# Shaping a minibinder against a Streptococcus transposase

The target is a Streptococcus transposase, or possibly one domain of it: MNSPITSIPGIGSRLGAIILAEIKTIHNFKNPNQLQAFAGLDPAIYQSGQMDNTGHMVKRGSSYLRYALIQAAKLISMYSPHFKAYLRLKISQGKHYNVAVTLVAKKLIRIIYHLLKNNQTFDEAKLR

The starting design is a minibinder of 94 residues: SKKELIKKLEKLAKKKDPDAKAFFKAFVKLRKAIKKSGDPDNKELKDEMYDAFSKLVKKFPDVQEDFSIYLYIYVDEDDEELDEAKEKILKKLN

Predicted starting complex, target first:
């Protein structure tokens, strides 16, 4: 696996392969909002992929991408001082653990968008 | 750093380019809406800002690297100093 995203703590070859296979090319996504929505990380997005009873196609994100991002979010929160502090902050604000991890995953997919768009490796020092 | 970002915003503003002005307008509008509502997830205004940014990048490709970390990852977080700098810059562009 030779991708900028495997430089992210918590994303090795297995998770990286899943993420890259689901994204295919970053050029499919004109901005990080589109990638975040595709990953199923927007509020109130139903992931079943069902049409509603009116026949409208309900576009859903990739359940495989969302799963990989949640796992990666748990790992980066253990390995990155920035994301560890971010997770702890959200929990101290009253968020349940699963909600806090989802918030980490939302930041992580935006970082992935940045790294793929700019062909850059992860750099902890560039984060706030 | 924040100081480096502000310097890059000022350098962009000195170009007096219409696409740069449009980007600053969308950027300030988004920040004001987030601060007023307290809702960081203003998808419509984020899309407007990203569209303006993409158009600007076509003219000035190095702005992609200069601003993408902040615009993609942190634009919805509180930063009073940066907000003040952006509004001062927009006033000068008028």
């Amino acid at each position: 696996m030779n991708s900028p995203i495997t430089s992210i703590p918590g994303i090795g070859s297995r998770l990286g392969a899943i993420i890259l296979a689901e994204i295919k090319t970053i050029h499919n996504f004109k901005n990080p909002n589109q990638l975040q929505a595709f990953a199923g990380l927007d509020p109130a997005i139903y992931q079943s992929g069902q049409m509603d009873n009116t026949g409208h196609m309900v576009k859903r994100g990739s359940s495989y991408l969302r799963y990989a991002l949640i796992q990666a979010a748990k790992l980066i929160s253990m390995y990155s001082p920035h994301f560890k502090a971010y997770l702890r902050l959200k929990i101290s604000q009253g968020k349940h653990y699963n909600v806090a991890v989802t918030l980490v995953a939302k930041k992580l997919i935006r970082i992935i968008y940045h790294l793929l768009k700019n062909n850059q490796t992860f750099d902890e020092a560039k984060l706030r | 750093s924040k100081k480096e970002l502000i310097k890059k915003l000022e350098k962009l503003a000195k170009k007096k380019d219409p696409d740069a002005k449009a980007f600053f307008k969308a950027f300030v509008k988004l920040r004001k809406a987030i601060k007023k509502s307290g809702d960081p997830d203003n998808k419509e205004l984020k899309d407007e800002m990203y569209d303006a940014f993409s158009k600007l990048v076509k003219k000035f490709p190095d702005v992609q690297e200069d601003f993408s970390i902040y615009l993609y990852i942190y634009v919805d977080e509180d930063d009073e100093e940066l907000d003040e700098a952006k509004e001062k810059i927009l006033k000068k562009l008028n």

The site on the target is largely helical. It includes a short stretch from K30 to N33, a helical face running from K106 to N118, a neighboring patch around H82, F83 and Y86, and the tail from Q120 to R128. The binder meets it mainly with helices 3 and 4 and the loop that follows.

All structures here, and all judgments of whether a change helps or hurts binding, are computed rather than measured. Each trial is built on the best design so far, the parent, and compared with it.

## Helix 4 and the target's tail

Trial 1 makes three changes in binder helix 4: Q to L at position 64, E to Q at position 65 and S to G at position 68. In the parent, Q64 grazes target K117 and N118, E65 hydrogen-bonds to target Q120, and S68 hydrogen-bonds to target H114 and N118. The predicted consequence is stronger binding, and this design becomes the parent.

The binder shifts its seat. Its L64 makes no lasting contact and G68 only brushes target H114, while Q65 lies against target N118 and Q120 and forms backbone hydrogen bonds with H114 and Q120. Removing the serine side chain may let the helix settle better, but no single change can take the credit.

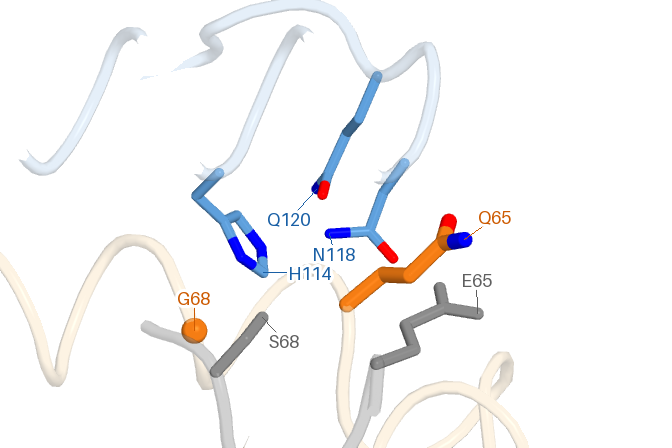
E to Q at position 65 and S to G at position 68, with old side chains in gray, new ones in orange, and target H114, N118 and Q120 in blue. Here and below, any dashes link polar atoms that lie close in one sampled model; the text follows the consensus of the predictions, so the two can differ.

Trial 2 changes Y to I at position 70 in helix 4, where the tyrosine rests against target L127. Predicted binding goes down, and the parent stays. Isoleucine keeps no regular contact with the target, and binder K2 also loses touch with target L127. The shorter, branched side chain probably cannot reach the leucine as the ring does.

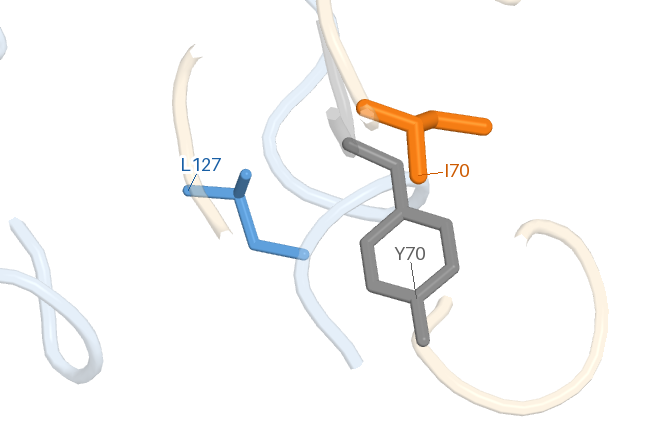
Y to I at position 70, shown with target L127.

## Helix 3 and the target's K30 to N33 stretch

Trial 3 changes Y to M at position 50 in helix 3. The tyrosine lies against target P32, N33 and R110, spanning two parts of the site. With methionine, the binder is predicted to hold the target far less firmly, and the change is dropped. The variant cannot be placed reliably, so there are no new contacts to read. A flexible thioether is plausibly a poor substitute for a flat ring against proline and arginine.

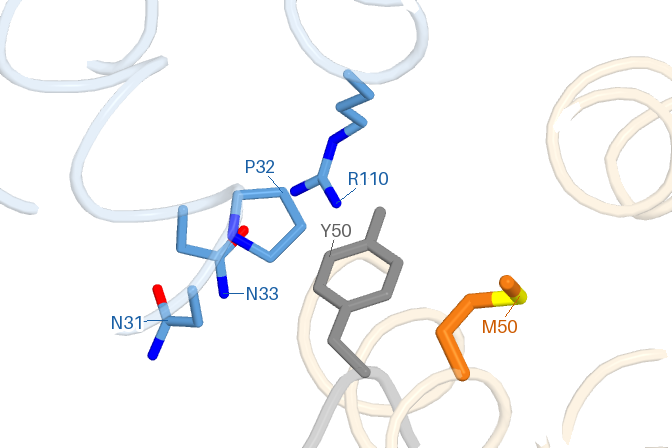
Y to M at position 50, with target N31, P32, N33 and R110.

Trial 4 changes D to I at position 51. This aspartate lightly touches target K30 and N31 in the parent, and forms a salt bridge with K30 in the starting design. Under this change, the interface is expected to become much weaker, so aspartate stays.

Isoleucine finds no steady partner and the binder moves, separating its Y50 from target R110 and breaking the backbone hydrogen bond between its Q65 and target H114. An acid near the target's lysine may help orient helix 3, although such light contacts hardly explain so large a loss.

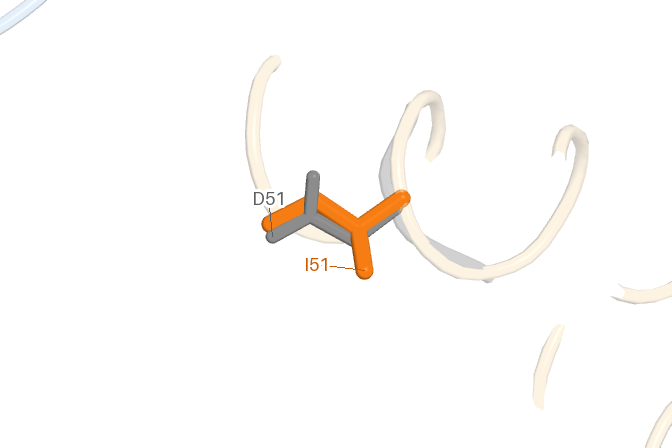
D to I at position 51, with the old binder laid onto the new pose and no target residue near enough to draw.

Trial 5 combines D to E at position 47, D to K at position 51 and E to D at position 77. Binder D47 hydrogen-bonds to target N31 and N33, and D51 sits near target K30. Binder E77, in the loop after helix 4, hydrogen-bonds to target H82, leans on Y86 and forms a salt bridge with K107.

Predicted binding by this variant trails far behind the parent's, and it is set aside. No trustworthy placement emerges. A lysine facing target K30 could be repelled, and altering the length of either acid could spoil its polar contacts, but these effects cannot be separated.

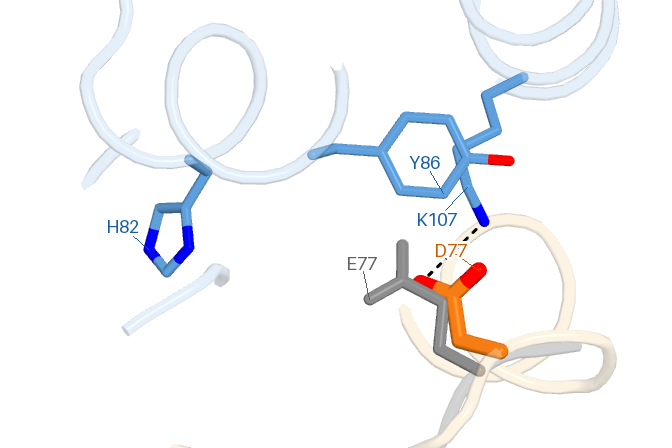
E to D at position 77, with target H82, Y86 and K107.

## Around target H114 and H82

Trial 6 changes G to L at position 68, where helix 4 just skims target H114. Computationally, the leucine variant binds very unfavorably compared with the parent, which is retained. Its position on the target is uncertain. The likely problem is space, since a glycine where helices approach closely may leave no room for a large side chain.

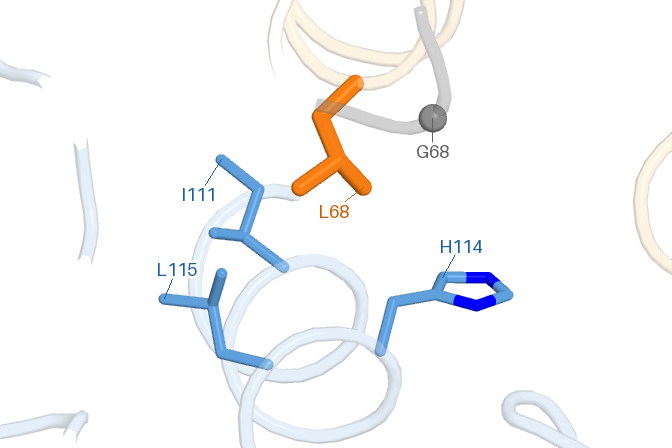
G to L at position 68, with target I111, H114 and L115.

Trial 7 changes Y to K at position 74 in helix 4, where the tyrosine both lies against target H82 and hydrogen-bonds to it. The computed consequence is roughly preserved binding, and the parent keeps its tyrosine.

Lysine still rests on target H82, without the hydrogen bond. Elsewhere contacts are traded: binder K2, for example, leaves target L127 and gains a backbone hydrogen bond with R128. The lysine's aliphatic stem may be an adequate stand-in for the ring, or the gains and losses may cancel.

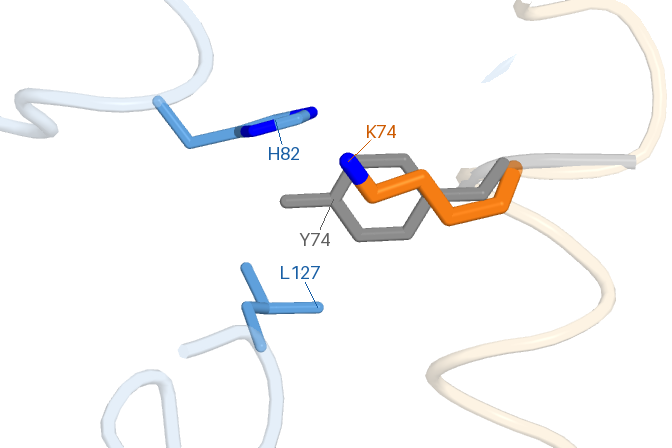
Y to K at position 74, with target H82 and L127.

Trial 8 changes E to Y at position 77, replacing the loop glutamate that engages target H82, Y86 and K107. Modelled binding goes down sharply, and the change is not kept. The ring lies against target A85, Y86 and L89, and binder Y72 and I73 pick up contacts too. However, the salt bridge to target K107 and the hydrogen bond to H82 are gone. Added nonpolar contact apparently cannot repay the loss of a well-placed carboxylate.

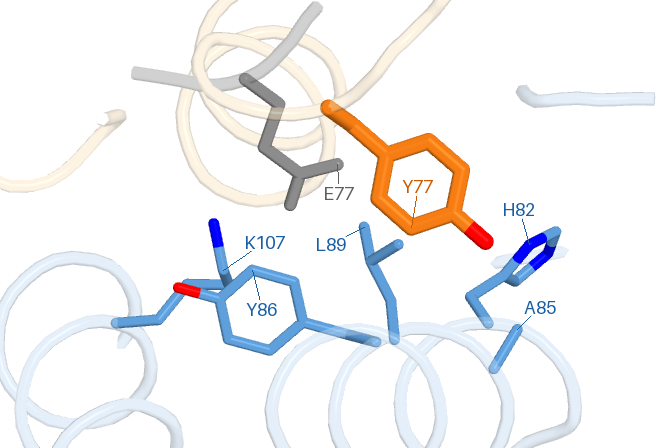
E to Y at position 77, with target H82, A85, Y86, L89 and K107.

## Along the target's K107 to N118 face

Trial 9 changes V to L at position 57 in helix 3, where valine makes glancing contact with target N118. With leucine, the binder is predicted to hold the target more firmly, and this becomes the parent.

Leucine reaches target H114 as well as N118, though both only lightly. Binder K43 now rests against target N33 and binder I73 against target F83, while binder Q65 comes away from target N118. The extra carbon may improve how the helices sit more than it adds direct contact.

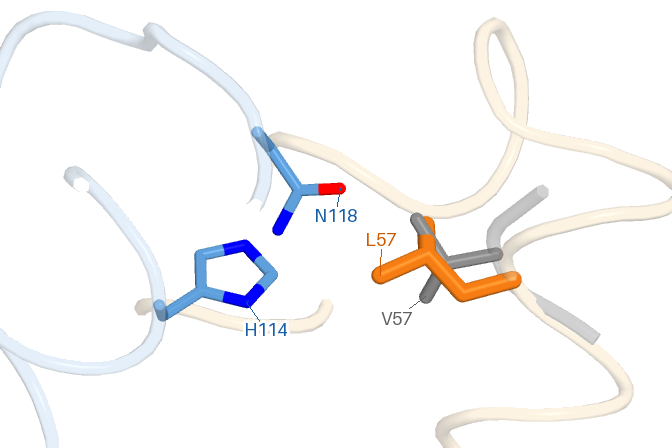
V to L at position 57, with target H114 and N118.

Trial 10 changes D to S at position 76, a loop residue that forms salt bridges with target K107 and R110. Under this change, the interface is predicted to become far weaker, and the parent stands. Serine has no stable contact with the target. The salt bridge from binder K43 to target D42 also disappears, as does the backbone hydrogen bond from binder Y72 to target R110. The aspartate probably both offsets this basic patch and holds the arginine in place, which a short neutral side chain would do poorly.

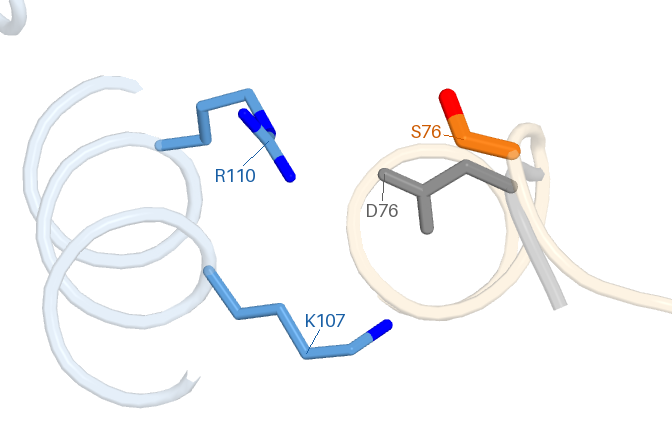
D to S at position 76, with target K107 and R110.

Trial 11 changes V to I at position 75, at the end of helix 4, where valine has no consistent contact with the target. Computed binding by the isoleucine variant surpasses the parent's, and the change is carried forward. The new side chain just reaches target R110. It may fill a little space beside the arginine or steady the helix end, but this faint contact leaves the reason uncertain.

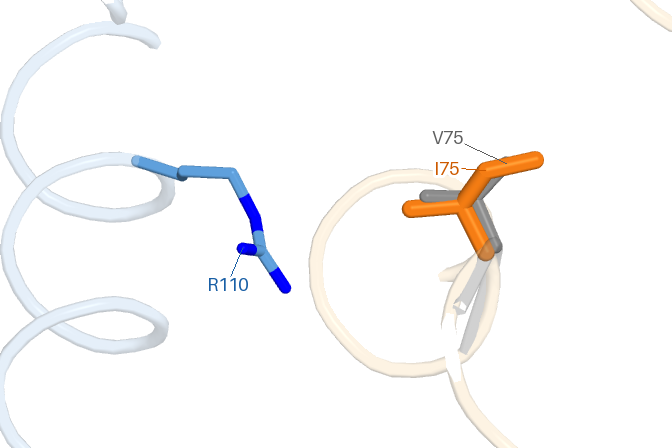
V to I at position 75, with target R110.

Trial 12 changes Y to F at position 72 in helix 4. The tyrosine nestles among target P32, R110 and H114 and makes a backbone hydrogen bond to R110. Computationally, the phenylalanine variant binds unfavorably compared with the parent, so tyrosine stays.

Of those contacts, the ring keeps only target H114. Helix 3 also rearranges its contacts: binder D47 exchanges its hydrogen bond to target N31 for simple packing, and binder Y50 loses target N31 and N33. Since only a hydroxyl is removed, that group seems to help position the ring between the two parts of the site.

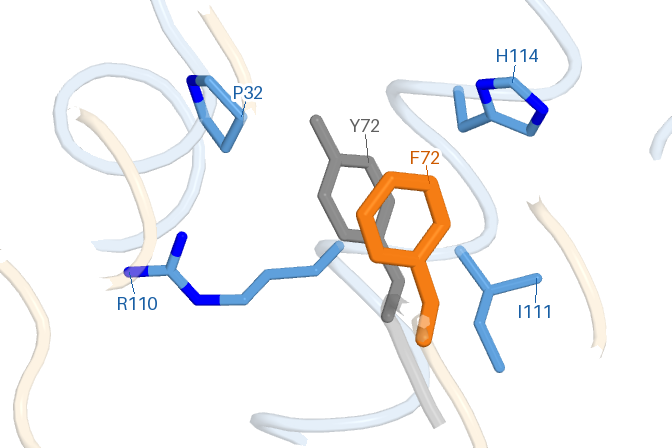
Y to F at position 72, with target P32, R110, I111 and H114.

## The flanks of the site and helix 4

Trial 13 combines K to E at position 43, I to M at position 69 and E to D at position 77. Binder K43, in helix 3, contacts target N33 and forms a salt bridge with target D42. Binder I69, in helix 4, sits against target L115 and F122, and binder E77 engages target H82, Y86 and K107. The predicted consequence is weaker binding, and none of the changes is kept.

Binder E43 hydrogen-bonds to target N33 but puts a negative charge beside target D42. Binder M69 leaves target L115 and lies along F122, D123 and L127. Binder D77 retains the salt bridge to target K107 but loses H82 and Y86. Charge repulsion and the shorter acid are both plausible costs, though neither is isolated here.

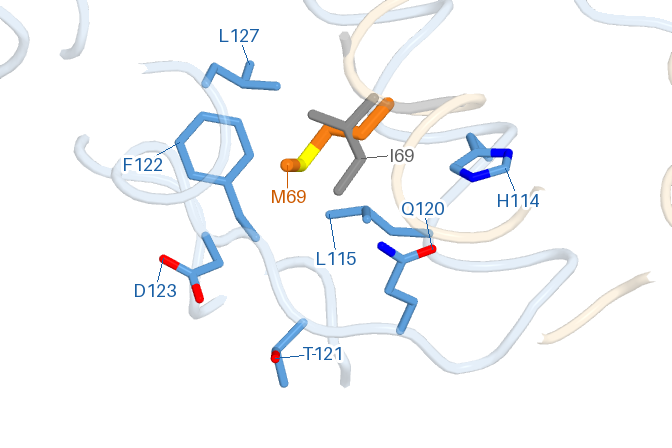
I to M at position 69, with target H114, L115, Q120, T121, F122, D123 and L127.

Trial 14 changes Q to W at position 65, where glutamine rests on target Q120 and makes backbone hydrogen bonds with H114 and Q120. Predicted binding drops steeply, and glutamine remains.

Tryptophan spreads over target H114, L115, N118 and Q120 and still makes hydrogen bonds. Elsewhere, though, binder D66 loses its hydrogen bond to target Q120, binder K2 leaves target L127, and binder Y50 leaves target R110. The bulky indole appears to win local contact at the expense of the wider fit.

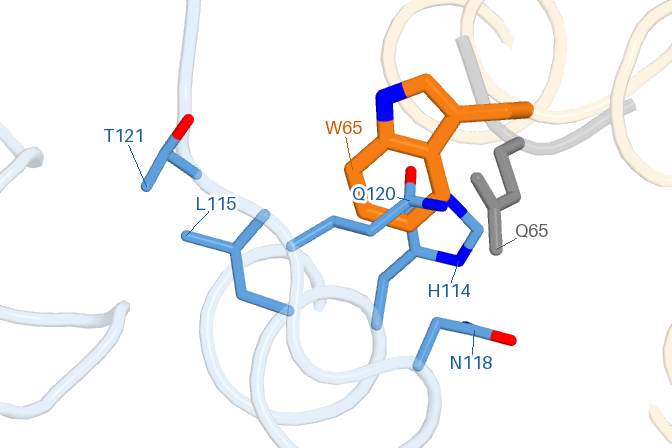
Q to W at position 65, with target H114, L115, N118, Q120 and T121.

Trial 15 combines K to E at position 2 in helix 1, Y to T at position 70 and E to G at position 77. Binder K2 and Y70 both lean on target L127, while E77 ties the loop to target H82, Y86 and K107. With these changes, the binder is expected to hold the target much less firmly, and the parent is unchanged. The model offers no dependable arrangement of the complex. Support may be lost at the target's tail and at K107 together, but each change's share is unknown.

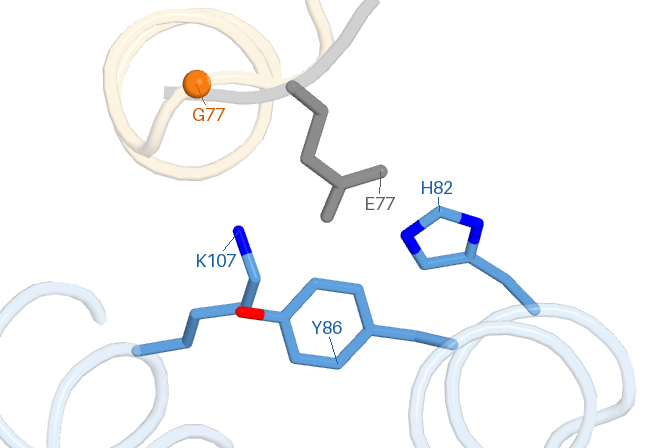
E to G at position 77, with the variant laid onto the earlier design's pose beside target H82, Y86 and K107.

Trial 16 changes G to T at position 68, the glycine that brushes target H114. Under this change, the modelled interface becomes far weaker, and glycine stays. Threonine presses on target H114, and binder I69 and I73 gain contacts. Meanwhile binder S1 loses its backbone hydrogen bond with target K126, and binder K2 loses target L127. Together with the leucine result, this suggests that even modest bulk here disturbs the seating of helix 4.

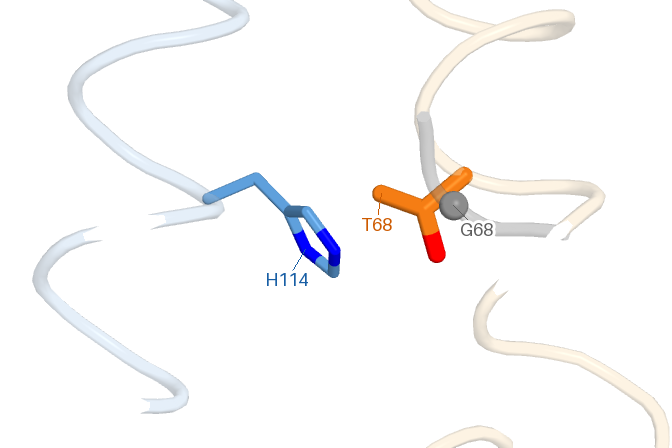
G to T at position 68, with target H114.

## The whole interface

The best design is the one from trial 11: SKKELIKKLEKLAKKKDPDAKAFFKAFVKLRKAIKKSGDPDNKELKDEMYDAFSKLLKKFPDVLQDFGIYLYIYIDEDDEELDEAKEKILKKLN

It carries V to L at position 57, Q to L at position 64, E to Q at position 65, S to G at position 68 and V to I at position 75. Its predicted binding is far better than the starting design's, and its interface is modelled with confidence.

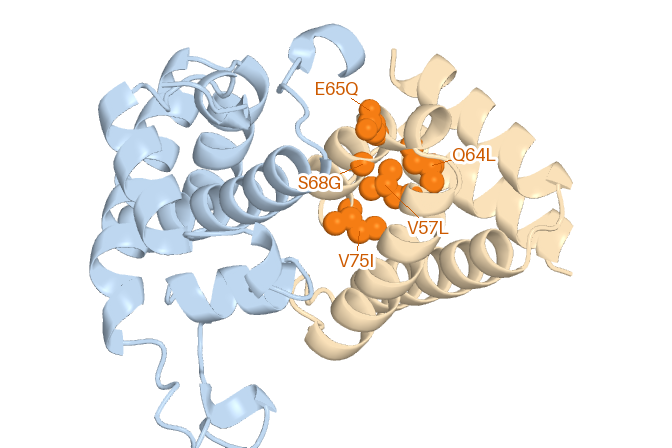
The whole final complex, with the target in pale blue, the binder in pale orange and side chains that differ from the start as orange spheres.

The predictions favor a binder with an aromatic and aliphatic center. Tyrosines at positions 50 and 72 meet target P32 and R110, another at 70 reaches target L127, and isoleucines at 69 and 73 between them cover target F83, I111, L115 and F122. Slightly larger aliphatic side chains, leucine at 57 and isoleucine at 75, are favored at the margins, and position 74 accepts either tyrosine or lysine.

Around that center, the predictions favor matched charges and hydrogen bonds. Binder D76 and E77 face the target's K107 and R110 patch, binder D51 faces target K30, binder K43 pairs with target D42, and binder D47 bonds to target N31 and N33. Near target H114, the favored arrangement has glycine at binder position 68 and glutamine at 65. The predictions argue against adding bulk at those two positions, replacing the tyrosines at 50, 70 or 72, or giving up the acids at 51, 76 or 77, even for a side chain that touches the target in new places.